The target is a chromophore lyase of the CpcT/CpeT type from Planctomycetota, possibly only one domain of it. Proteins of this family help attach light-harvesting pigments to their carrier proteins. The structures described here are models, and every statement about better or worse binding is likewise a calculation, not a laboratory result.

Target sequence: MKYFIQCLALCALSACGTVTQYEPPIANQYSPQVNMIAGWMAGSYSSAAQSQSDSEYKNIVLHMKPIWMDRTDGRWLYVEQAMQEAADKPYRQRVYHLVHHDDGAVESLVFELPGDALQYAGAWKQAQPLNELLPSQLLPRSGCGVKLKAKSATQWSGSTDGDMCASSLRGAAYATSEVTVTESDITSWDRGFDSAGKQVWGATKGPYQFKKQSQ

The starting design is a minibinder of 64 residues, with three helices joined by loops.

Starting design: MDFENMSLEELKDFMLDFMSKYGIPPPGDDDSESNSKSIIKVALGFAKMEGNEKLYNKLLSKLS

Predicted structure:
């Protein structure tokens, strides 16, 4: 009787080996590059300085919090973005998975949270957030990873791969993201394009410029 | 502009234009419920910028 219920639960859930679940590379834990990029990304940021000097940009707050620190498959971060005026209601929440490639790139793979993401708002304030979740419960944004490569000892940058990141908002066919990371700054330029390559959403003058806040 | 008397759909259309103008990226890639809620979350920030507490509270009720 109990085995019938347990067997049904194991077979009826996504645990029946759905191939849509993301499985990261095994040996990423000890990449010095992954650890460095995760350390640079970690923290709280704003675009306040940019918004004060250019009225075409808003003050966006960004929190990037390392999570699941005992895992051996790379580094994981919880990420939330909000308008400063509504910081407790982030409009974008993600999990990033940083993995190392043989060509020296560090790829930031992107996942959505399951269920109502607002239940995780503010989790960056916790010492060990998202401990109730496993990576297999995340929703991958396939094709939207950003491959970062060194531009110098102090700056890494990269982008999404061509048109591989889907977008349908406002007639788009795909999105791109162009990212730089330093010890103190992140820039991010997210744009959407139609099938003819015409930009249909996103900033036209350049990336958001996030400065890491002290503390 | 009379944001307090706009329908939710009119507000979402306005907010999509706002997000596009200011380079605020959408949360998703379609017209899903999740994407609609993220547009509302940006609109909460807009209502605060305008000092419009009535609009803010109306929008907040749509997230529950």
């Amino acid at each position: 009787m109990k085995y019938f219920i347990q067997c049904l639960a194991l077979c009826a859930l996504s645990a029946c080996g759905t191939v849509t679940q993301y499985e990261p590379p095994i040996a990423n834990q000890y990449s010095p590059q992954v650890n460095m990029i995760a350390g640079w990304m970690a923290g709280s940021y704003s675009s306040a300085a940019q918004s004060q000097s250019d009225s075409e940009y808003k003050n966006i707050v960004l929190h990037m919090k390392p999570i699941w620190m005992d895992r051996t498959d790379g580094r994981w971060l919880y990420v939330e973005q909000a308008m400063q005026e509504a910081a407790d209601k982030p409009y974008r929440q993600r999990v990033y998975h940083l993995v190392h490639h043989d060509d020296g790139a560090v790829e930031s793979l992107v996942f959505e949270l399951p269920g109502d993401a607002l239940q995780y708002a503010g989790a960056w304030k916790q010492a060990q957030p998202l401990n109730e979740l496993l990576p297999s419960q995340l929703l991958p944004r396939s094709g939207c990873g950003v491959k970062l490569k060194a531009k110098s000892a102090t700056q890494w940058s990269g982008s999404t791969d061509g048109d591989m990141c889907a977008s349908s908002l406002r007639g788009a066919a795909y999105a791109t993201s162009e990212v730089t990371v330093t010890e103190s700054d992140i820039t991010s330029w997210d744009r959407g394009f139609d099938s003819a390559g015409k930009q249909v959403w996103g900033a036209t003058k350049g990336p958001y410029q996030f400065k890491k806040q002290s503390q | 502009m009379d944001f307090e008397n706009m329908s939710l759909e009119e507000l979402k259309d306005f907010m999509l234009d706002f997000m596009s103008k200011y380079g605020i990226p959408p949360p998703g890639d379609d017209d899903s419920e999740s994407n609609s809620k993220s547009i509302i979350k940006v609109a909460l920030g807009f209502a605060k910028m305008e000092g419009n507490e009535k609009l803010y509270n109306k929008l907040l009720s749509k997230l529950s």

In the model, helix 1 of the binder lies across the target's Lys58, Met83 and Arg170. The proline-rich loop after it, residues 24 to 31, follows the target strand containing Tyr91, Arg92 and Arg94 and also meets the target loop around Leu169. Helix 2 rests on the target's Glu85, Lys89 and Tyr91, while helix 3 reaches the edge of the site, where Leu60 and Leu63 touch the target's Lys89 and Leu63 also meets its Leu118. This is the first working design, against which candidates are compared.

The first candidate carries the mutations methionine 49 to leucine, in helix 2, and leucine 63 to lysine, in helix 3. Methionine 49 packs against the target's Lys58 and Glu85, and leucine 63 against its Lys89 and Leu118. The candidate underperforms the working design in silico by a wide margin and is not carried forward. Leucine 49 keeps only the Glu85 contact, and lysine 63 has no steady partner. The likeliest reason is the lost hydrophobic contact with Leu118, though the pair is not separated.

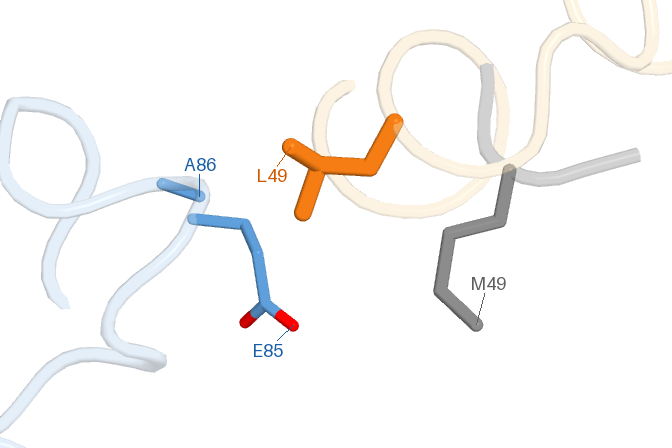
Methionine 49 to leucine, with the target's Glu85 and Ala86 and the old binder laid onto the new pose; the old side chain is gray, the new one orange and the target's residues blue. Each close-up shows one of several predicted models, with close polar atoms joined by dashes; the description keeps to bonds found in a majority of the models.

The next candidate combines tyrosine 56 to phenylalanine and leucine 63 to alanine, both in helix 3. Tyrosine 56 only grazes the target's Asp88; leucine 63 makes the contacts already described. The predicted effect is strongly negative, so the working design stays. Neither new residue holds a steady contact with the target. Alanine's short side chain probably cannot cover Lys89 and Leu118 as leucine does.

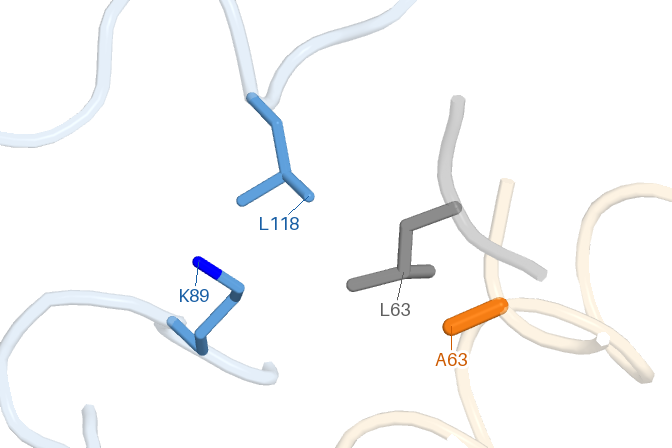
Leucine 63 to alanine, beside the target's Lys89 and Leu118.

Another candidate has proline 27 to methionine in the loop and valine 42 to alanine in helix 2. The backbone of proline 27 hydrogen-bonds to the target's Arg94, while valine 42 packs on its Met83 and Tyr91. The result is a plain predicted loss, and the candidate is dropped. Methionine 27 keeps the backbone bond and adds packing on Arg92, but alanine 42 scarcely meets Met83 and Tyr91, and the neighboring prolines 25 and 26 lose their contacts with Arg92. The smaller side chain at 42 may leave the hydrophobic patch poorly filled.

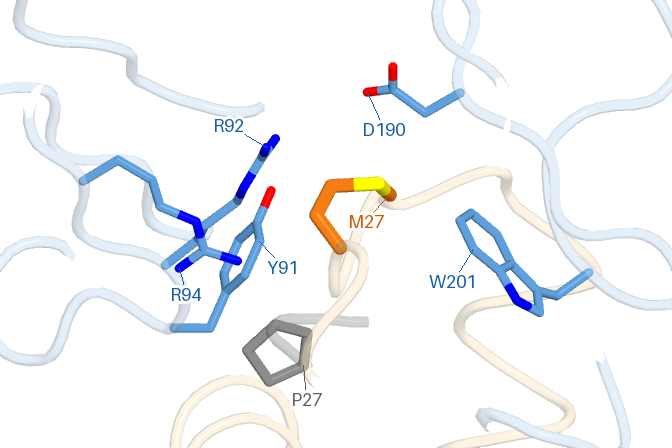
Proline 27 to methionine, among the target's Tyr91, Arg92, Arg94, Asp190 and Trp201.

In helix 1, a candidate brings together phenylalanine 18 to asparagine and tyrosine 22 to histidine. Phenylalanine 18 packs on the target's Lys58 and Met83. Tyrosine 22 packs on its Glu56 and Lys58, and its backbone hydrogen-bonds to Tyr208. The modelled interaction gets weaker, and the working design is unchanged. Asparagine 18 finds no steady contact, whereas histidine 22 keeps the Tyr208 bond and the Lys58 packing and gains a side-chain hydrogen bond to the backbone of Glu56. Suspicion therefore falls on position 18, where a small polar group replaces a large aromatic one.

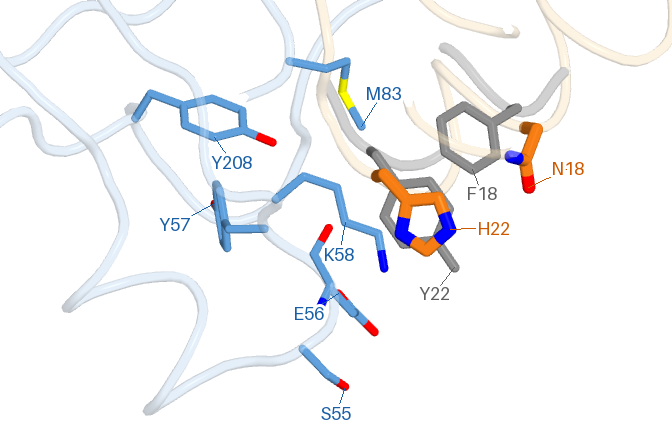
Tyrosine 22 to histidine and phenylalanine 18 to asparagine, near the target's Ser55, Glu56, Tyr57, Lys58, Met83 and Tyr208.

The mutations aspartate 17 to phenylalanine, in helix 1, and leucine 63 to tyrosine, in helix 3, make up another candidate. Aspartate 17 forms a salt bridge with the target's Arg170; leucine 63 packs on its Lys89 and Leu118. In silico, the candidate falls far short of the working design and is set aside. Phenylalanine 17 only brushes Arg170, and tyrosine 63 has no steady contact. An uncharged ring cannot replace the salt bridge, which probably contributes to the loss alongside the missing contacts at 63.

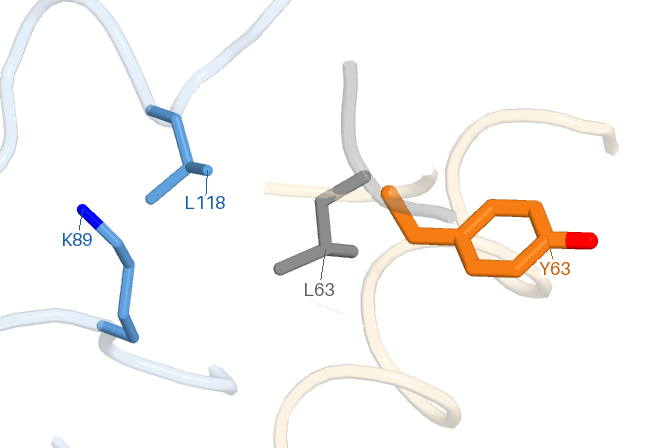
Leucine 63 to tyrosine, with the target's Lys89 and Leu118.

Methionine 49 to phenylalanine, in helix 2, is tried with tyrosine 56 to phenylalanine, in helix 3. The methionine packs on the target's Lys58 and Glu85, and the tyrosine lies at the fringe, near Asp88. A predicted loss follows, and nothing is carried forward. Phenylalanine 49 retains Glu85 but not Lys58, and phenylalanine 56 has no steady contact. These small changes explain the result only in part.

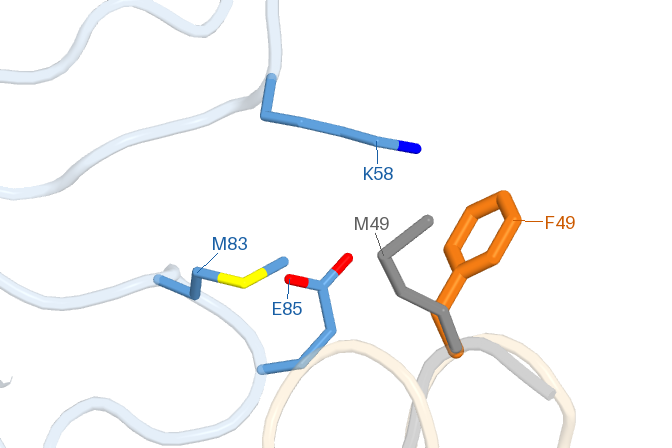
Methionine 49 to phenylalanine, near the target's Lys58, Met83 and Glu85.

A further candidate joins serine 38 to asparagine, in helix 2, with leucine 60 to glutamate, in helix 3. The side chain of serine 38 hydrogen-bonds to the backbone of the target's Tyr91, and leucine 60 packs on its Lys89. The predicted effect is close to neutral, and the working design stays as it is. Asparagine 38 packs on Tyr91 without the hydrogen bond, while glutamate 60 forms a salt bridge with Lys89. The new attraction between opposite charges may offset what is lost elsewhere.

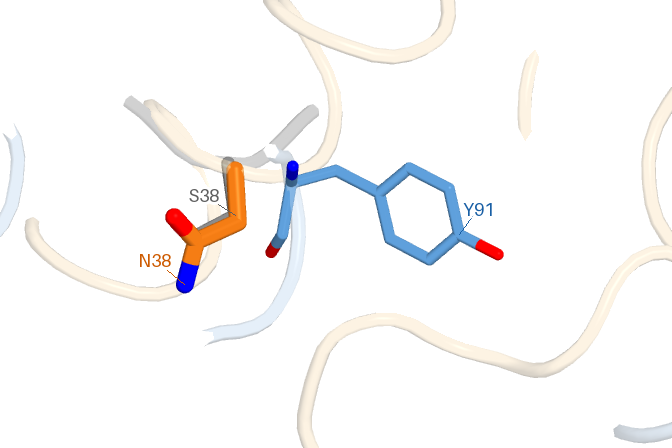
Serine 38 to asparagine, beside the target's Tyr91.

Two mutations in helix 2 come next: glycine 45 to alanine and lysine 48 to leucine. Glycine 45 sits at the margin of the target's Met83, Glu85 and Ala86, and lysine 48 packs on Glu85. The candidate underperforms in silico and is not adopted. Alanine 45 now packs on Met83 and leucine 48 still packs on Glu85, but the binder's methionine 49 loses its contact with Lys58. One plausible cost is that leucine lacks the positive charge that suits a neighboring glutamate.

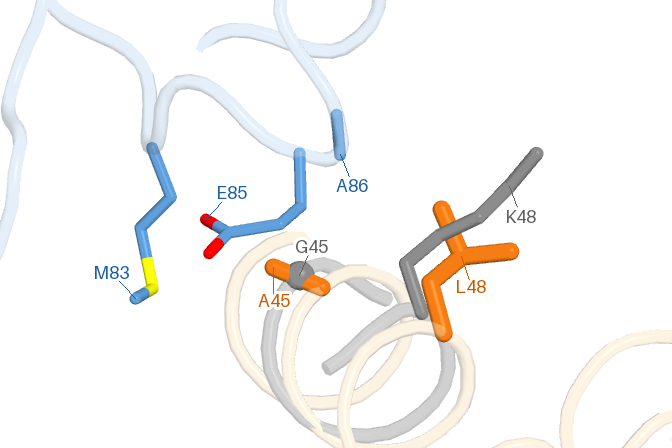
Glycine 45 to alanine and lysine 48 to leucine, with the target's Met83, Glu85 and Ala86.

Helix 1 changes again in a candidate with aspartate 13 to glutamate and tyrosine 22 to histidine. Aspartate 13 has no steady target contact, while tyrosine 22 packs on the target's Glu56 and Lys58 and bonds through its backbone to Tyr208. This candidate outperforms the working design in silico and replaces it. Glutamate 13 forms a salt bridge with Arg170, and histidine 22 hydrogen-bonds to the backbone of Glu56 while keeping Lys58 and Tyr208. Some backbone hydrogen bonds from leucine 16 and prolines 26 and 27 disappear. The longer acidic side chain at 13 may reach Arg170 better, though the gain belongs to the pair.

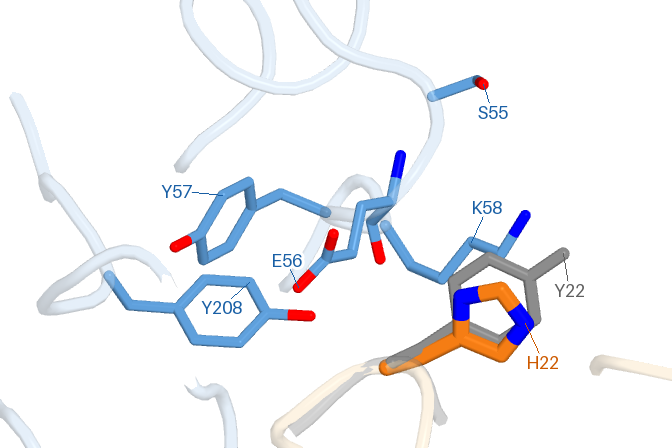
Tyrosine 22 to histidine, near the target's Ser55, Glu56, Tyr57, Lys58 and Tyr208.

From this new working design, a candidate takes leucine 16 to alanine and serine 20 to valine, both in helix 1. Leucine 16 packs on the target's Arg170, and serine 20 on its Trp201. The modelled interaction weakens, so the working design holds. Alanine 16 hardly reaches Arg170, although valine 20 packs on both Arg170 and Trp201. The small alanine probably gives up more cover over Arg170 than the valine restores.

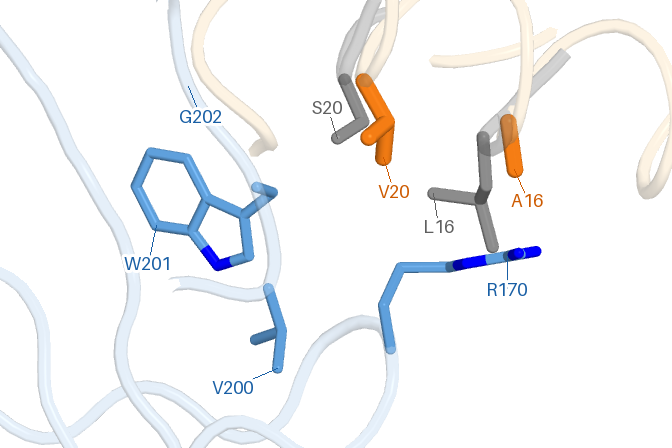
Serine 20 to valine and leucine 16 to alanine, around the target's Arg170, Val200, Trp201 and Gly202.

The loop is altered by proline 25 to lysine and proline 27 to glutamine. Proline 25 packs on the target's Arg92, Asp190 and Trp201, and proline 27 on its Leu169. The predicted effect is positive, and both mutations enter the working design. Lysine 25 keeps all its predecessor's contacts, despite lying close to the like-charged Arg92. Glutamine 27 makes a backbone-to-backbone hydrogen bond with Tyr91, another from its side chain to the backbone of Gln93, and a third from its backbone to Arg94. Its polar side chain can bond where proline's cannot, which may account for part of the gain.

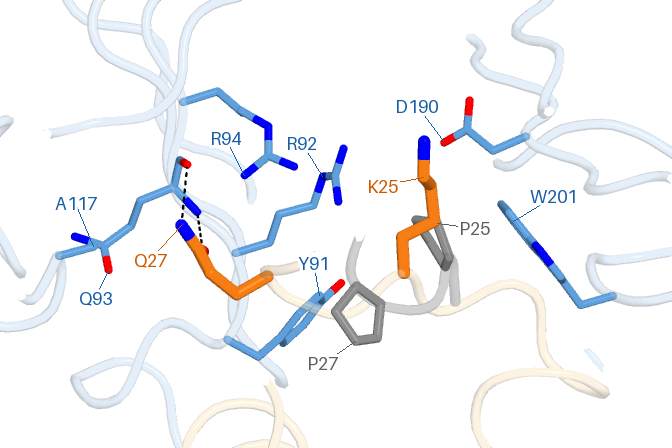
Proline 25 to lysine and proline 27 to glutamine, with the target's Tyr91, Arg92, Gln93, Arg94, Ala117, Asp190 and Trp201.

Helix 2 then receives serine 38 to threonine and lysine 41 to phenylalanine. Serine 38 hydrogen-bonds through its side chain to the backbone of the target's Tyr91. Lysine 41 packs on Lys89 and Tyr91 and makes a similar bond to the backbone of Pro90. The outcome is level with the working design, which is retained. Threonine 38 packs on Tyr91 and Leu118, and phenylalanine 41 on Lys89 and Leu118. Added hydrophobic contact may roughly balance the lost hydrogen bonds.

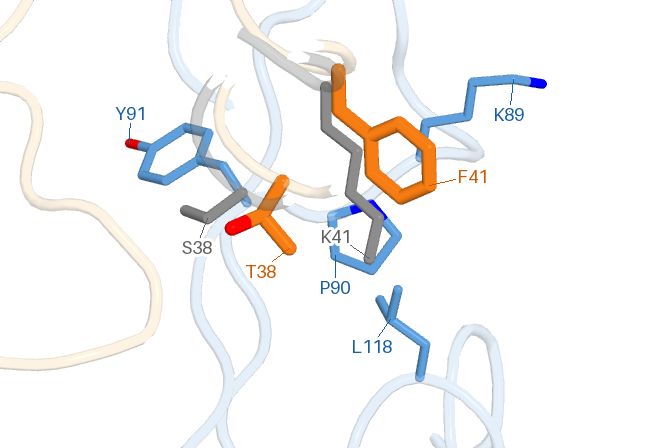
Lysine 41 to phenylalanine and serine 38 to threonine, near the target's Lys89, Pro90, Tyr91 and Leu118.

Asparagine 35 to serine and methionine 49 to valine also fall in helix 2. Asparagine 35 just grazes the target's Leu169, while methionine 49 packs on its Lys58 and Glu85. In silico the candidate neither gains nor loses appreciably, and the working design remains. Serine 35 has no steady contact, and valine 49 keeps Glu85 but not Lys58. The Lys58 contact at this position therefore seems to matter little.

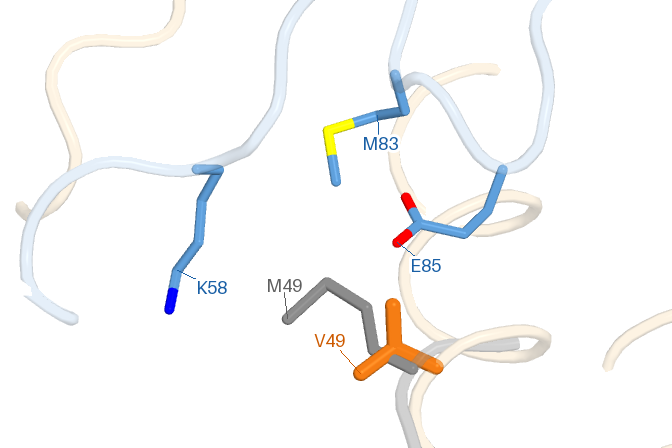
Methionine 49 to valine, beside the target's Lys58, Met83 and Glu85.

A candidate with aspartate 17 to lysine, in helix 1, and aspartate 31 to tyrosine, in the loop, affects two acidic positions. Aspartate 17 forms a salt bridge with the target's Arg170; aspartate 31 packs on Leu169 and hydrogen-bonds through its side chain to the backbone of Arg170. The predicted loss is large, and the candidate is rejected. The model gives no reliable placement for this variant, so its new contacts cannot be read. Lysine 17 would put like charge near Arg170, a probable part of the problem.

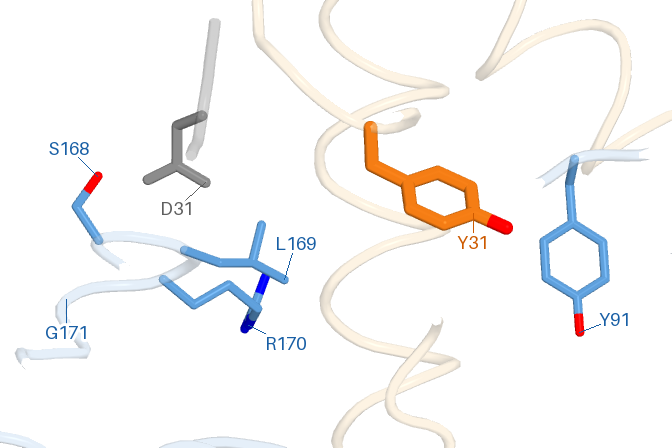
Aspartate 31 to tyrosine, laid onto the earlier design's pose, with the target's Tyr91, Ser168, Leu169, Arg170 and Gly171.

Aspartate 29 to isoleucine, in the loop, is paired with glycine 45 to histidine, in helix 2. Aspartate 29 forms salt bridges with the target's Arg94 and Arg141, and its backbone hydrogen-bonds with Ser167, Ser168 and Leu169; glycine 45 lies at the margin of Met83, Glu85 and Ala86. The candidate does far worse in silico, leaving the working design in place. Here too the binder cannot be placed with confidence. Isoleucine has no charge to offer the two arginines, which may explain much of the loss, but histidine 45 could also contribute.

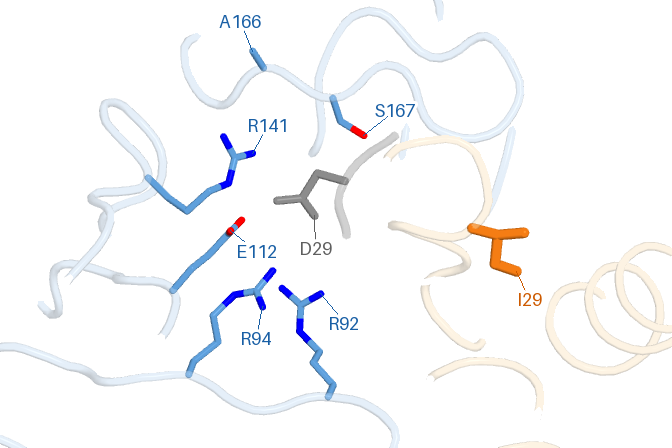
Aspartate 29 to isoleucine, laid onto the earlier design's pose, near the target's Arg92, Arg94, Glu112, Arg141, Ala166 and Ser167.

The best design overall is thus the starting one with glutamate 13, histidine 22, lysine 25 and glutamine 27, and its predicted gain over the start is large.

Final design: MDFENMSLEELKEFMLDFMSKHGIKPQGDDDSESNSKSIIKVALGFAKMEGNEKLYNKLLSKLS

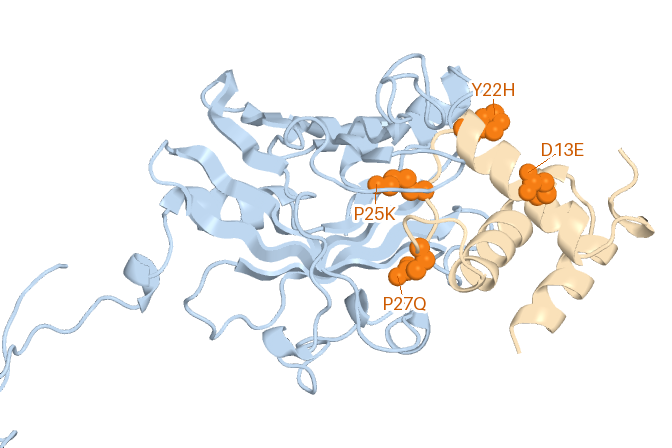
The whole final complex, with the target pale blue, the binder pale orange and the side chains that differ from the start shown as orange spheres.

For this target, the predictions favor acidic side chains facing its arginines. Glutamate 13 and aspartate 17 both pair with Arg170, and aspartate 29 pairs with Arg94 and Arg141. Replacing aspartate 17 or 29 with a neutral or basic residue accompanies large predicted losses, as does replacing aspartate 31, though always alongside a second mutation. In the same loop, lysine 25 and glutamine 27 are favored as a pair, with glutamine offering polar contacts along the strand from Tyr91 to Arg94.

Hydrophobic side chains of sufficient size are favored at 16, 18, 42 and 63. Leucine 63 has the most consistent support: lysine, alanine and tyrosine there all lose the contacts with Lys89 and Leu118 in candidates that do far worse, although each has a partner mutation. Histidine 22 looks acceptable, since it appears in a successful pair and keeps its contacts in an unsuccessful one.

Helix 2 is more forgiving in places. Changes at 38 and 41 leave the prediction level, as does valine at 49, while leucine and phenylalanine at 49 appear only in losing pairs. Glycine 45 and lysine 48 are best kept on present evidence. Above all, the predictions advise against removing negative charge near the arginines or shrinking the hydrophobic contacts at the edges of the site.